# Designing a minibinder against Pseudomonas type III pantothenate kinase

This site on Pseudomonas type III pantothenate kinase poses a problem of mixed chemistry. A helix exposes nonpolar side chains, while the neighboring loops present charged residues and backbone hydrogen-bonding groups. A binder has to cover the oily surface without stripping water from polar groups and leaving them unpaired.

Target sequence: MAFVGAYHLVKGACLVIDLGTAITSDFVDASGKHLGGFICPGMPLMRNQLRTHTRRIRYDDAEAEKALVRLVPGRATAEAVERGCSLMLRGFAMTQIEIAREYWGDDFAIFVTGGDAVLVADVLPGARIVPDLVFVGLALACPLR

Starting binder, 63 residues in three helices: SSEEMKFLQSLSEDELLVHSRKEMRRYRELAKKSGNPKAKKEYLRRFKLFEVIAEIIEERRAQ

The two are predicted to dock like this:
């Protein structure tokens, strides 16, 4: 679980967002106590379910990549789906910050991990993107004295 | 791997910073030399891991 590593990285509370197949957020206070979190579908899961359950949704990976160049309302199926799902990730991330502010004001760190972290980076200013929070946290937790 | 982690945890903070900077250089060179896209991606991922470790140590010392 990504949030276990984050506790070792900072003195203070933190919000951990993992943008993988599922999206998770975890709220960890300054003592390392997990206060809870949220789980919802990530980009791969949302995209796959739309393609599986809606016959009109057909487009390839090149069209998907081109669609995400900008987030204006789509004029084609690939644009509508990719941009809509991306906006869901971005909205989720923005609401997590607001919830963290309710706990801690501005006194918390933000860590982002997972394959789709780039899709929300610009709505999480000050966030640290970390490929493997558990690895980094363990490496920093037990320095020799 | 578990052996790598045991090694990293055996280092002092100064040693870990030096090691992390060395690993950044090593993985950068491996990524440049790699003709395999999957291997290149993993080397760049490893570069980023050690970059984050070094950055956090540097930030701790600046406070």
């Amino acid at each position: 679980m990504a949030f276990v590593g984050a506790y070792h990285l900072v003195k203070g509370a933190c919000l951990v967002i993992d943008l993988g197949t599922a999206i998770t957020s975890d709220f960890v206070d300054a003592s390392g106590k997990h206060l809870g979190g949220f789980i919802c579908p990530g980009m791969p899961l949302m995209r796959n379910q739309l393609r599986t359950h809606t016959r009109r949704i057909r487009y390839d990976d090149a069209e998907a990549e081109k669609a995400l160049v900008r987030l204006v309302p789509g004029r084609a199926t690939a644009e509508a789906v990719e941009r809509g799902c991306s906006l869901m990730l971005r909205g989720f991330a923005m609401t997590q910050i607001e919830i963290a502010r309710e706990y801690w004001g501005d006194d918390f760190a933000i860590f982002v991990t997972g394959g789709d972290a780039v899709l929300v980076a610009d709505v999480l200013p000050g966030a640290r993107i970390v490929p493997d929070l558990v690895f980094v946290g363990l490496a920093l937790a037990c320095p020799l004295r | 791997s578990s052996e790598e982690m045991k090694f990293l945890q055996s280092l002092s903070e100064d040693e870990l910073l030096v090691h992390s900077r060395k690993e950044m250089r090593r993985y950068r060179e491996l990524a440049k030399k790699s003709g395999n896209p999957k291997a290149k991606k993993e080397y760049l991922r490893r570069f980023k891991l050690f970059e984050v470790i070094a950055e956090i140590i540097e930030e701790r010392r600046a406070q």

All structures and outcomes here are computational predictions, not experimental measurements.

Binder helices 1 and 3 initially cover the target's Phe135, Val136, Leu138, Ala139 and Leu140. Helix 3 also runs along the loop from Arg128 to Asp132. Residues numbered above 63 belong to the target, and lower numbers belong to the binder unless stated otherwise. Each trial modifies the template, meaning the best design so far, and is compared with it.

## Trial 1: Leu11Asn and Phe50Met

Changing leucine 11 to asparagine and phenylalanine 50 to methionine has a strongly negative predicted effect. No reliable binding arrangement emerges. Leu11 has no stable target contact in the template, whereas Phe50 rests against Phe135. Losing that aromatic pairing may matter, as may altering the binder's loop. Neither substitution is kept.

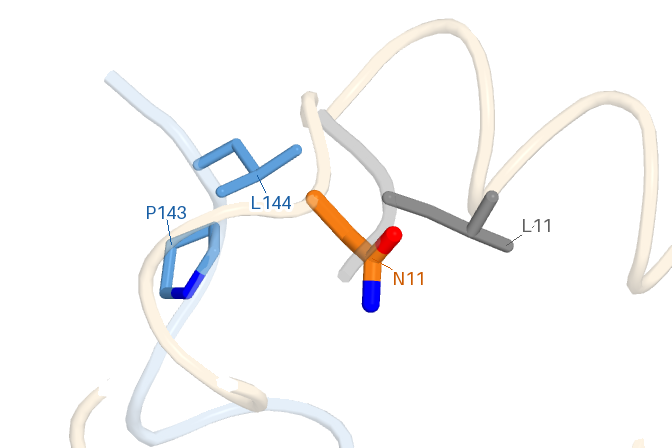
Leu11Asn, overlaid on the template's pose near target Pro143 and Leu144, with the old side chain gray, the new one orange and target residues blue. In every panel, a dashed line is a polar contact in that particular model; a bond that most other predictions lack is treated as absent in the text.

## Trial 2: Glu13Tyr and Leu49Asn

With glutamate 13 changed to tyrosine and leucine 49 to asparagine, the design is predicted to bind better. Glu13 has no lasting partner on the target, but Tyr13 hydrogen-bonds to the backbone of Leu140 and Cys142 and lies against Arg145. Leu49 touches Pro131, Asp132 and Phe135; Asn49 touches Asp132, Phe135 and Val136 and adds a hydrogen bond to the Asp132 backbone.

Both new side chains combine packing with the pairing of backbone groups, a plausible source of the gain, although their contributions cannot be separated. This design becomes the template.

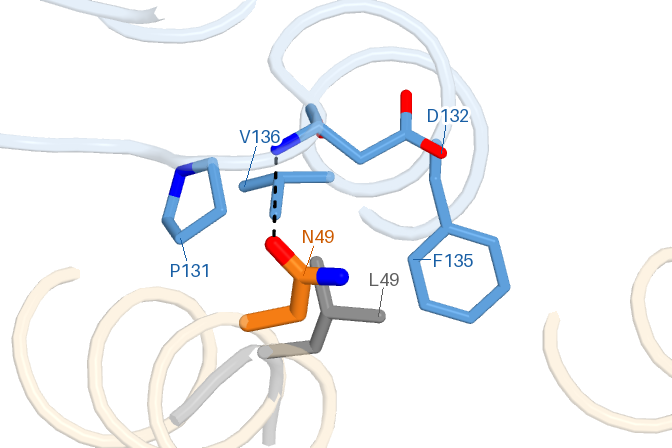
Leu49Asn beside target Pro131, Asp132, Phe135 and Val136.

## Trial 3: Lys48Tyr and Ile57Asn

Lysine 48 goes to tyrosine and isoleucine 57 to asparagine, and the variant ranks worse. Tyr48 preserves the contact with Pro131, but Asn57 hardly reaches Leu140, which isoleucine covers. Tyr13 also loses its hydrogen bond to Leu140, though Arg60 gains one. Poorer nonpolar coverage may explain the decline, and the template stands.

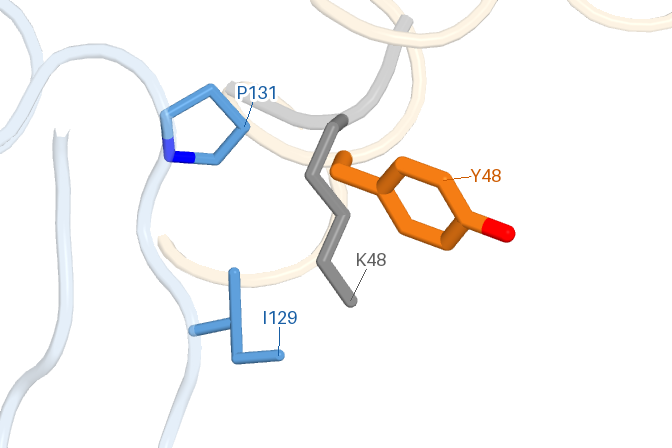
Lys48Tyr beside target Ile129 and Pro131.

## Trial 4: Glu4Met and Glu59Gln

Converting glutamate 4 to methionine and glutamate 59 to glutamine gives a design far inferior by the score. Position 4 still meets Phe135, while the salt bridge from position 59 to Arg128 becomes a hydrogen bond. A neutral amide probably complements arginine less well, but Met4 could share the blame. The pair is discarded.

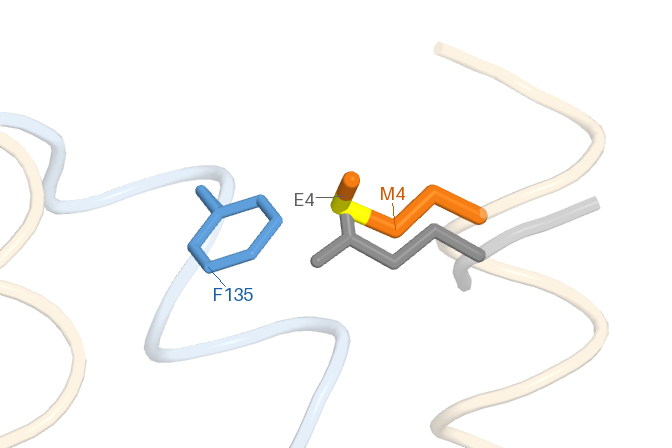
Glu4Met beside target Phe135.

## Trial 5: Gln9Glu and Ile56Val

Glutamine 9 to glutamate, together with isoleucine 56 to valine, is predicted to be damaging. Gln9 hydrogen-bonds to the Leu138 backbone and, through its own backbone, to Arg145; Glu9 only grazes the target. Unlike an amide, a carboxylate cannot donate a hydrogen bond to a carbonyl. The shorter Val56 keeps Leu140 but loses Arg128. Either loss could matter, and the template is unchanged.

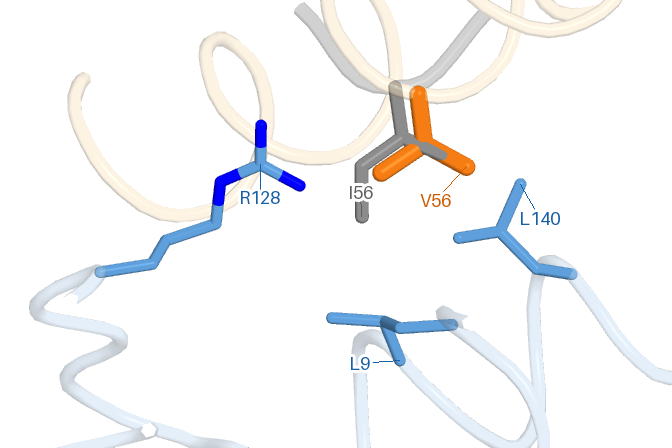
Ile56Val beside target Leu9, Arg128 and Leu140.

## Trial 6: Ile53Trp and Glu59Tyr

Changing isoleucine 53 to tryptophan and glutamate 59 to tyrosine makes the design rank far worse. The binder can no longer be placed with confidence. Ile53 fits against Val136 and Leu140, where an indole ring may be too bulky, and tyrosine cannot reproduce the salt bridge to Arg128. Both are dropped.

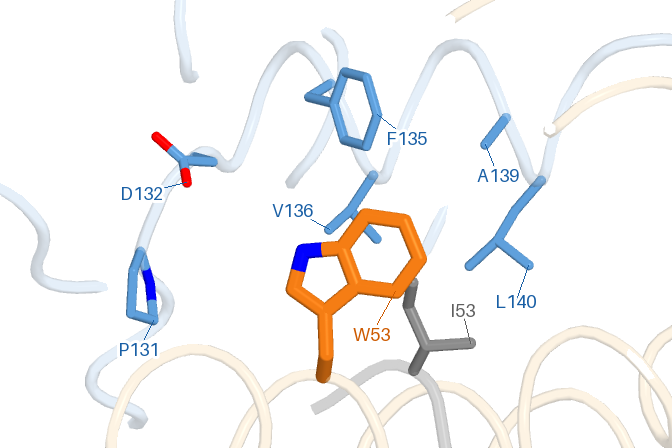
Ile53Trp with target residues including Phe135, Val136, Ala139 and Leu140.

## Trial 7: Glu4Tyr and Tyr13Glu

Glutamate 4 to tyrosine, with tyrosine 13 back to glutamate, is predicted to be tolerated, ranking about the same. Tyr4 maintains the contact with Phe135. Glu13 gives up the tyrosine's contacts, and the backbones of Leu8, Gln9 and Leu11 lose their hydrogen bonds to Arg145. Perhaps Tyr4 compensates, or perhaps those contacts are worth less than they appear. The template is retained.

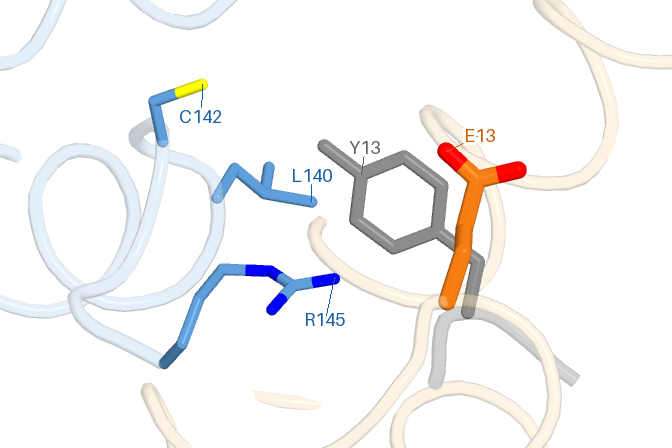
Tyr13Glu beside target Leu140, Cys142 and Arg145.

## Trial 8: Ser12Val and Lys48Leu

When serine 12 goes to valine and lysine 48 to leucine, the design is predicted to bind much worse. Its placement is uncertain. In the template, Ser12 makes no persistent target contact and Lys48 leans on Pro131. These contacts do not explain so large a drop, though a branched valine might distort the loop. Neither change is carried forward.

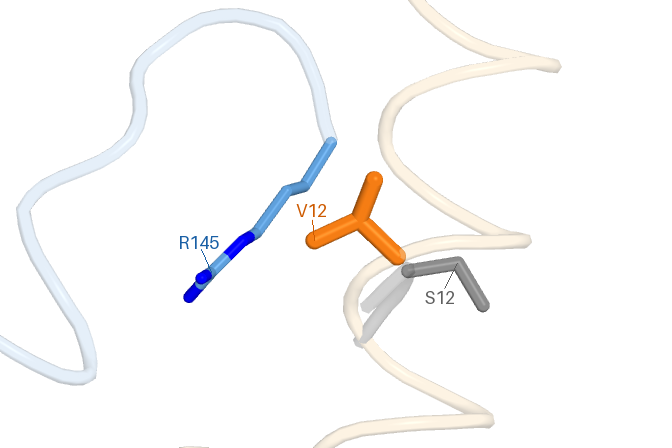
Ser12Val, overlaid on the template's pose near target Arg145.

## Trial 9: Gln9Glu and Tyr13Asp

The predicted effect of glutamine 9 to glutamate plus tyrosine 13 to aspartate is strongly negative. Both positions lose their hydrogen bonds to the target backbone: Glu9 merely brushes Leu138, and Asp13 finds no stable partner. Despite the nearby Arg145, this edge seems to suit neutral hydrogen-bonding groups better than a pair of acids. The template stays.

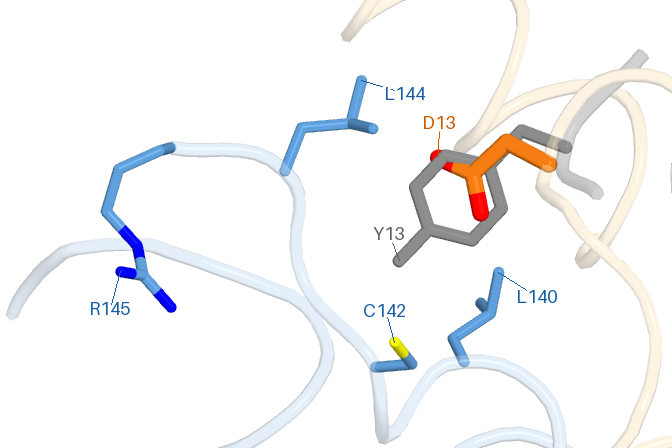
Tyr13Asp beside target Leu140, Cys142, Leu144 and Arg145.

## Trial 10: Asn49Lys and Val52Trp

Asparagine 49 to lysine and valine 52 to tryptophan yield a variant that ranks far worse. Lys49 still touches Asp132 and Phe135 but lacks the backbone hydrogen bond. Trp52 retains Val130 and Val136 and also reaches target Leu9. The binder shifts, and Gln9 loses its bond to Leu138. The larger side chains may force this movement, so new contacts need not mean a better fit. The variant is set aside.

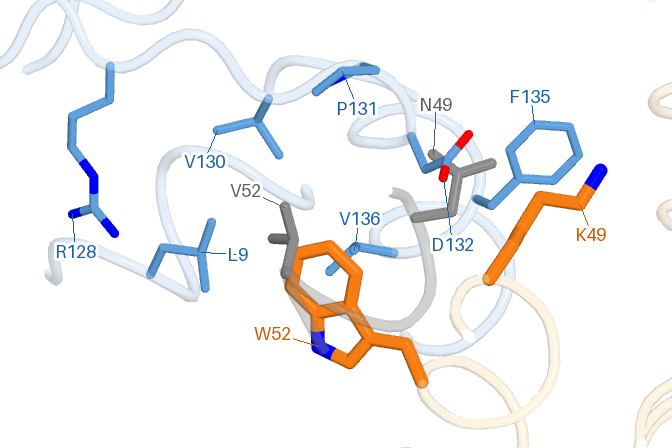
Asn49Lys and Val52Trp with target residues including Leu9, Val130, Asp132, Phe135 and Val136.

## Trial 11: Leu16Tyr and Asn49Phe

Changing leucine 16 to tyrosine and asparagine 49 to phenylalanine is predicted to be severely damaging. No dependable complex results. Leu16 only skims Ala139, Leu140 and Arg145, yet there may be no room for a ring. Phenylalanine also lacks the amide with which Asn49 can bond to the Asp132 backbone. Both substitutions are rejected.

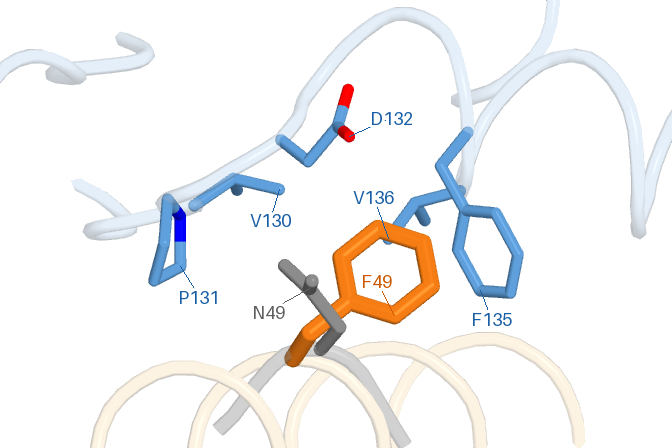
Asn49Phe, overlaid on the template's pose near target Val130, Pro131, Asp132, Phe135 and Val136.

## Trial 12: Glu4Tyr and Lys48Arg

Glutamate 4 to tyrosine and lysine 48 to arginine yield a variant that is superior by the score. Tyr4 offers Phe135 an aromatic partner in place of an acidic one. Arg48 keeps the Pro131 contact and adds a hydrogen bond to the Ile129 backbone, plausibly through the longer reach of its guanidinium group.

These gains apparently outweigh its closeness to the like-charged Arg128 and the loss of the Gln9 backbone bond to Arg145. Neither substitution is tested alone, and both enter the template.

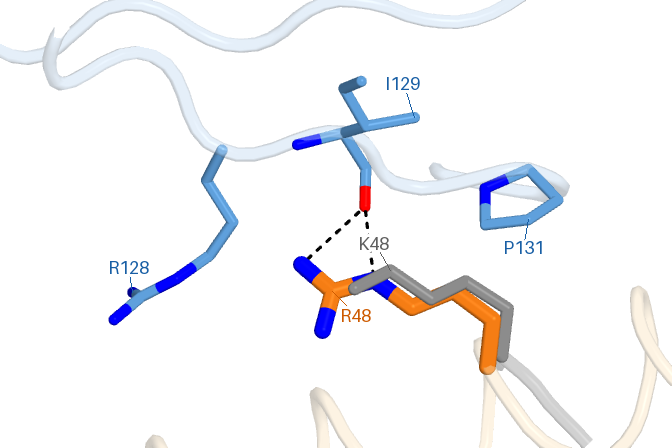
Lys48Arg beside target Arg128, Ile129 and Pro131.

## Trial 13: Tyr27Leu and Ser34Ala

Tyrosine 27 to leucine with serine 34 to alanine has an essentially neutral predicted effect. Neither position, in helix 2 and the following loop respectively, engages the target steadily before or after, which fits the result. The template is not replaced.

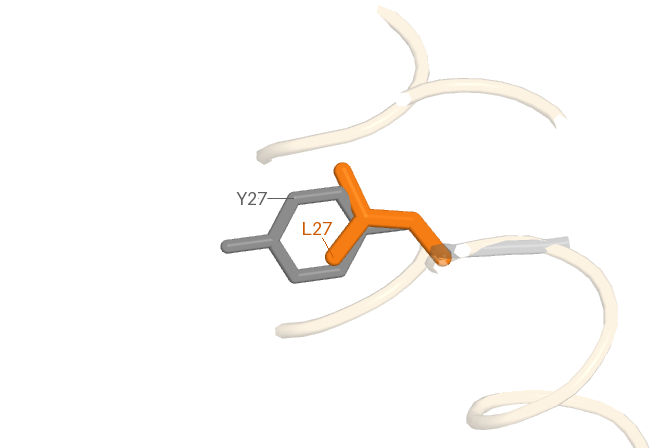
Tyr27Leu, with no target residue close enough to be drawn.

## Trial 14: Met5Ser and Glu59Asp

With methionine 5 changed to serine and glutamate 59 to aspartate, the design is predicted to bind far worse. It has no well-defined placement. Serine is probably too small and polar to replace Met5 across Phe135, Leu138 and Ala139. Aspartate keeps the charge of Glu59 but may fall short of Arg128. Neither is adopted.

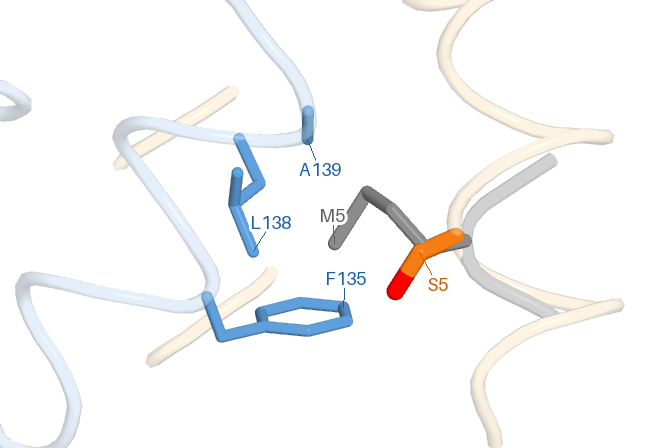
Met5Ser beside target Phe135, Leu138 and Ala139.

## Trial 15: Leu11Tyr and Arg45Asn

Taking leucine 11 to tyrosine and arginine 45 to asparagine leaves the design greatly inferior by the score. The modelled complex is unreliable. In the template, Arg45 lies against Pro131 and hydrogen-bonds to its backbone, a reach that asparagine may lack. Leu11 bonds to Arg145 through its backbone, so any harm from tyrosine may come through loop shape. The template holds.

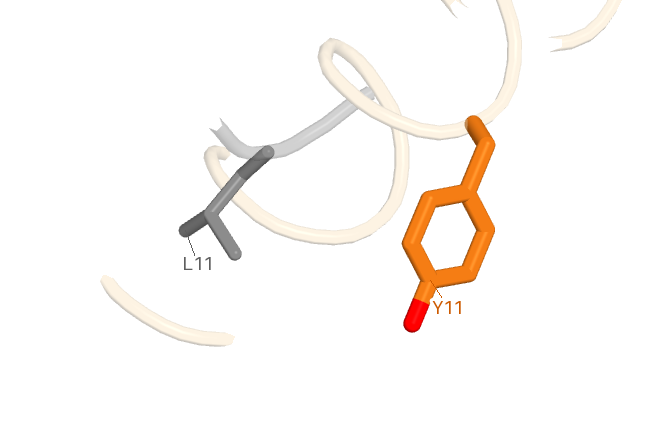
Leu11Tyr, overlaid on the template's pose, with no target residue close enough to be drawn.

## Trial 16: Gln9Glu and Ile56Val

Glutamine 9 to glutamate and isoleucine 56 to valine, now on the template carrying Tyr4 and Arg48, rank far worse. With no trustworthy pose, we can only infer that the Gln9 bond to Leu138 or the Ile56 packing against Leu140 suffers. The penalty exceeds that in trial 5, suggesting that the surrounding sequence matters. The pair is again discarded.

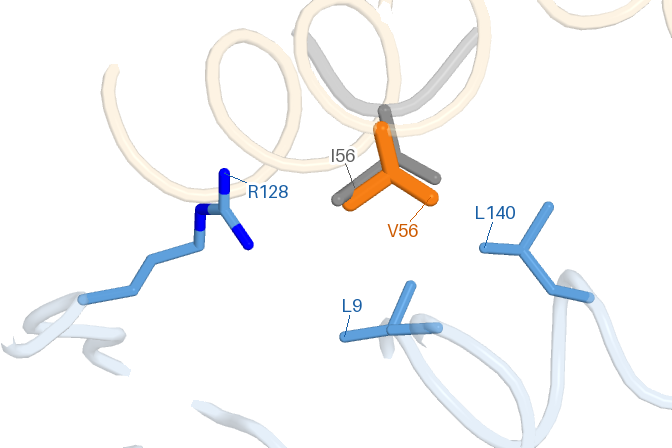
Ile56Val beside target Leu9, Arg128 and Leu140.

## Trial 17: Met5Phe and Tyr27Leu

For methionine 5 to phenylalanine with tyrosine 27 to leucine, the predicted effect is negative. Phe5 keeps Phe135 and Leu138 but loses Ala139, while position 27 remains off the interface. Because Leu27 is tolerated in trial 13, Phe5 is the likelier cause: a rigid ring may follow this surface less well than flexible methionine. Neither change is kept.

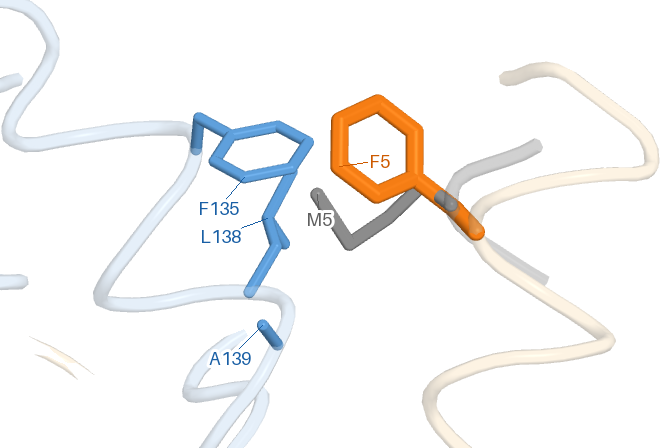
Met5Phe beside target Phe135, Leu138 and Ala139.

## What this target wants from a binder

The best design is the template from trial 12, carrying Glu4Tyr, Glu13Tyr, Lys48Arg and Leu49Asn. It ranks better than the start, and its interface is confidently predicted.

Final sequence: SSEYMKFLQSLSYDELLVHSRKEMRRYRELAKKSGNPKAKKEYLRRFRNFEVIAEIIEERRAQ

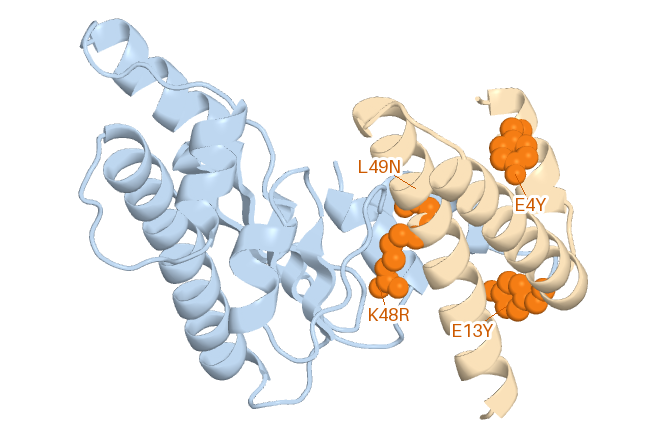
The final complex, with the target pale blue, the binder pale orange and side chains that differ from the start as orange spheres.

The predictions favor a closely fitted nonpolar center. Tyr4, Met5, Leu8 and Phe50 surround Phe135, while the branched aliphatic Val52, Ile53, Ile56 and Ile57 cover Val130, Val136 and Leu140. Around that center they favor side chains that hydrogen-bond to the target backbone: amides at 9 and 49, arginines at 45 and 48 and, less certainly, tyrosine at 13. Glutamates at 55 and 59 pair with Arg128.

Since every trial pairs two substitutions, advice about single positions is inferred. The predictions argue against large rings at 49, 52 and 53, serine or phenylalanine at 5, an acid at 9, smaller or more polar residues at 56 and 57, and replacing Glu59. They also counsel care at loop positions 11 and 12, even though those side chains show little direct contact with the target.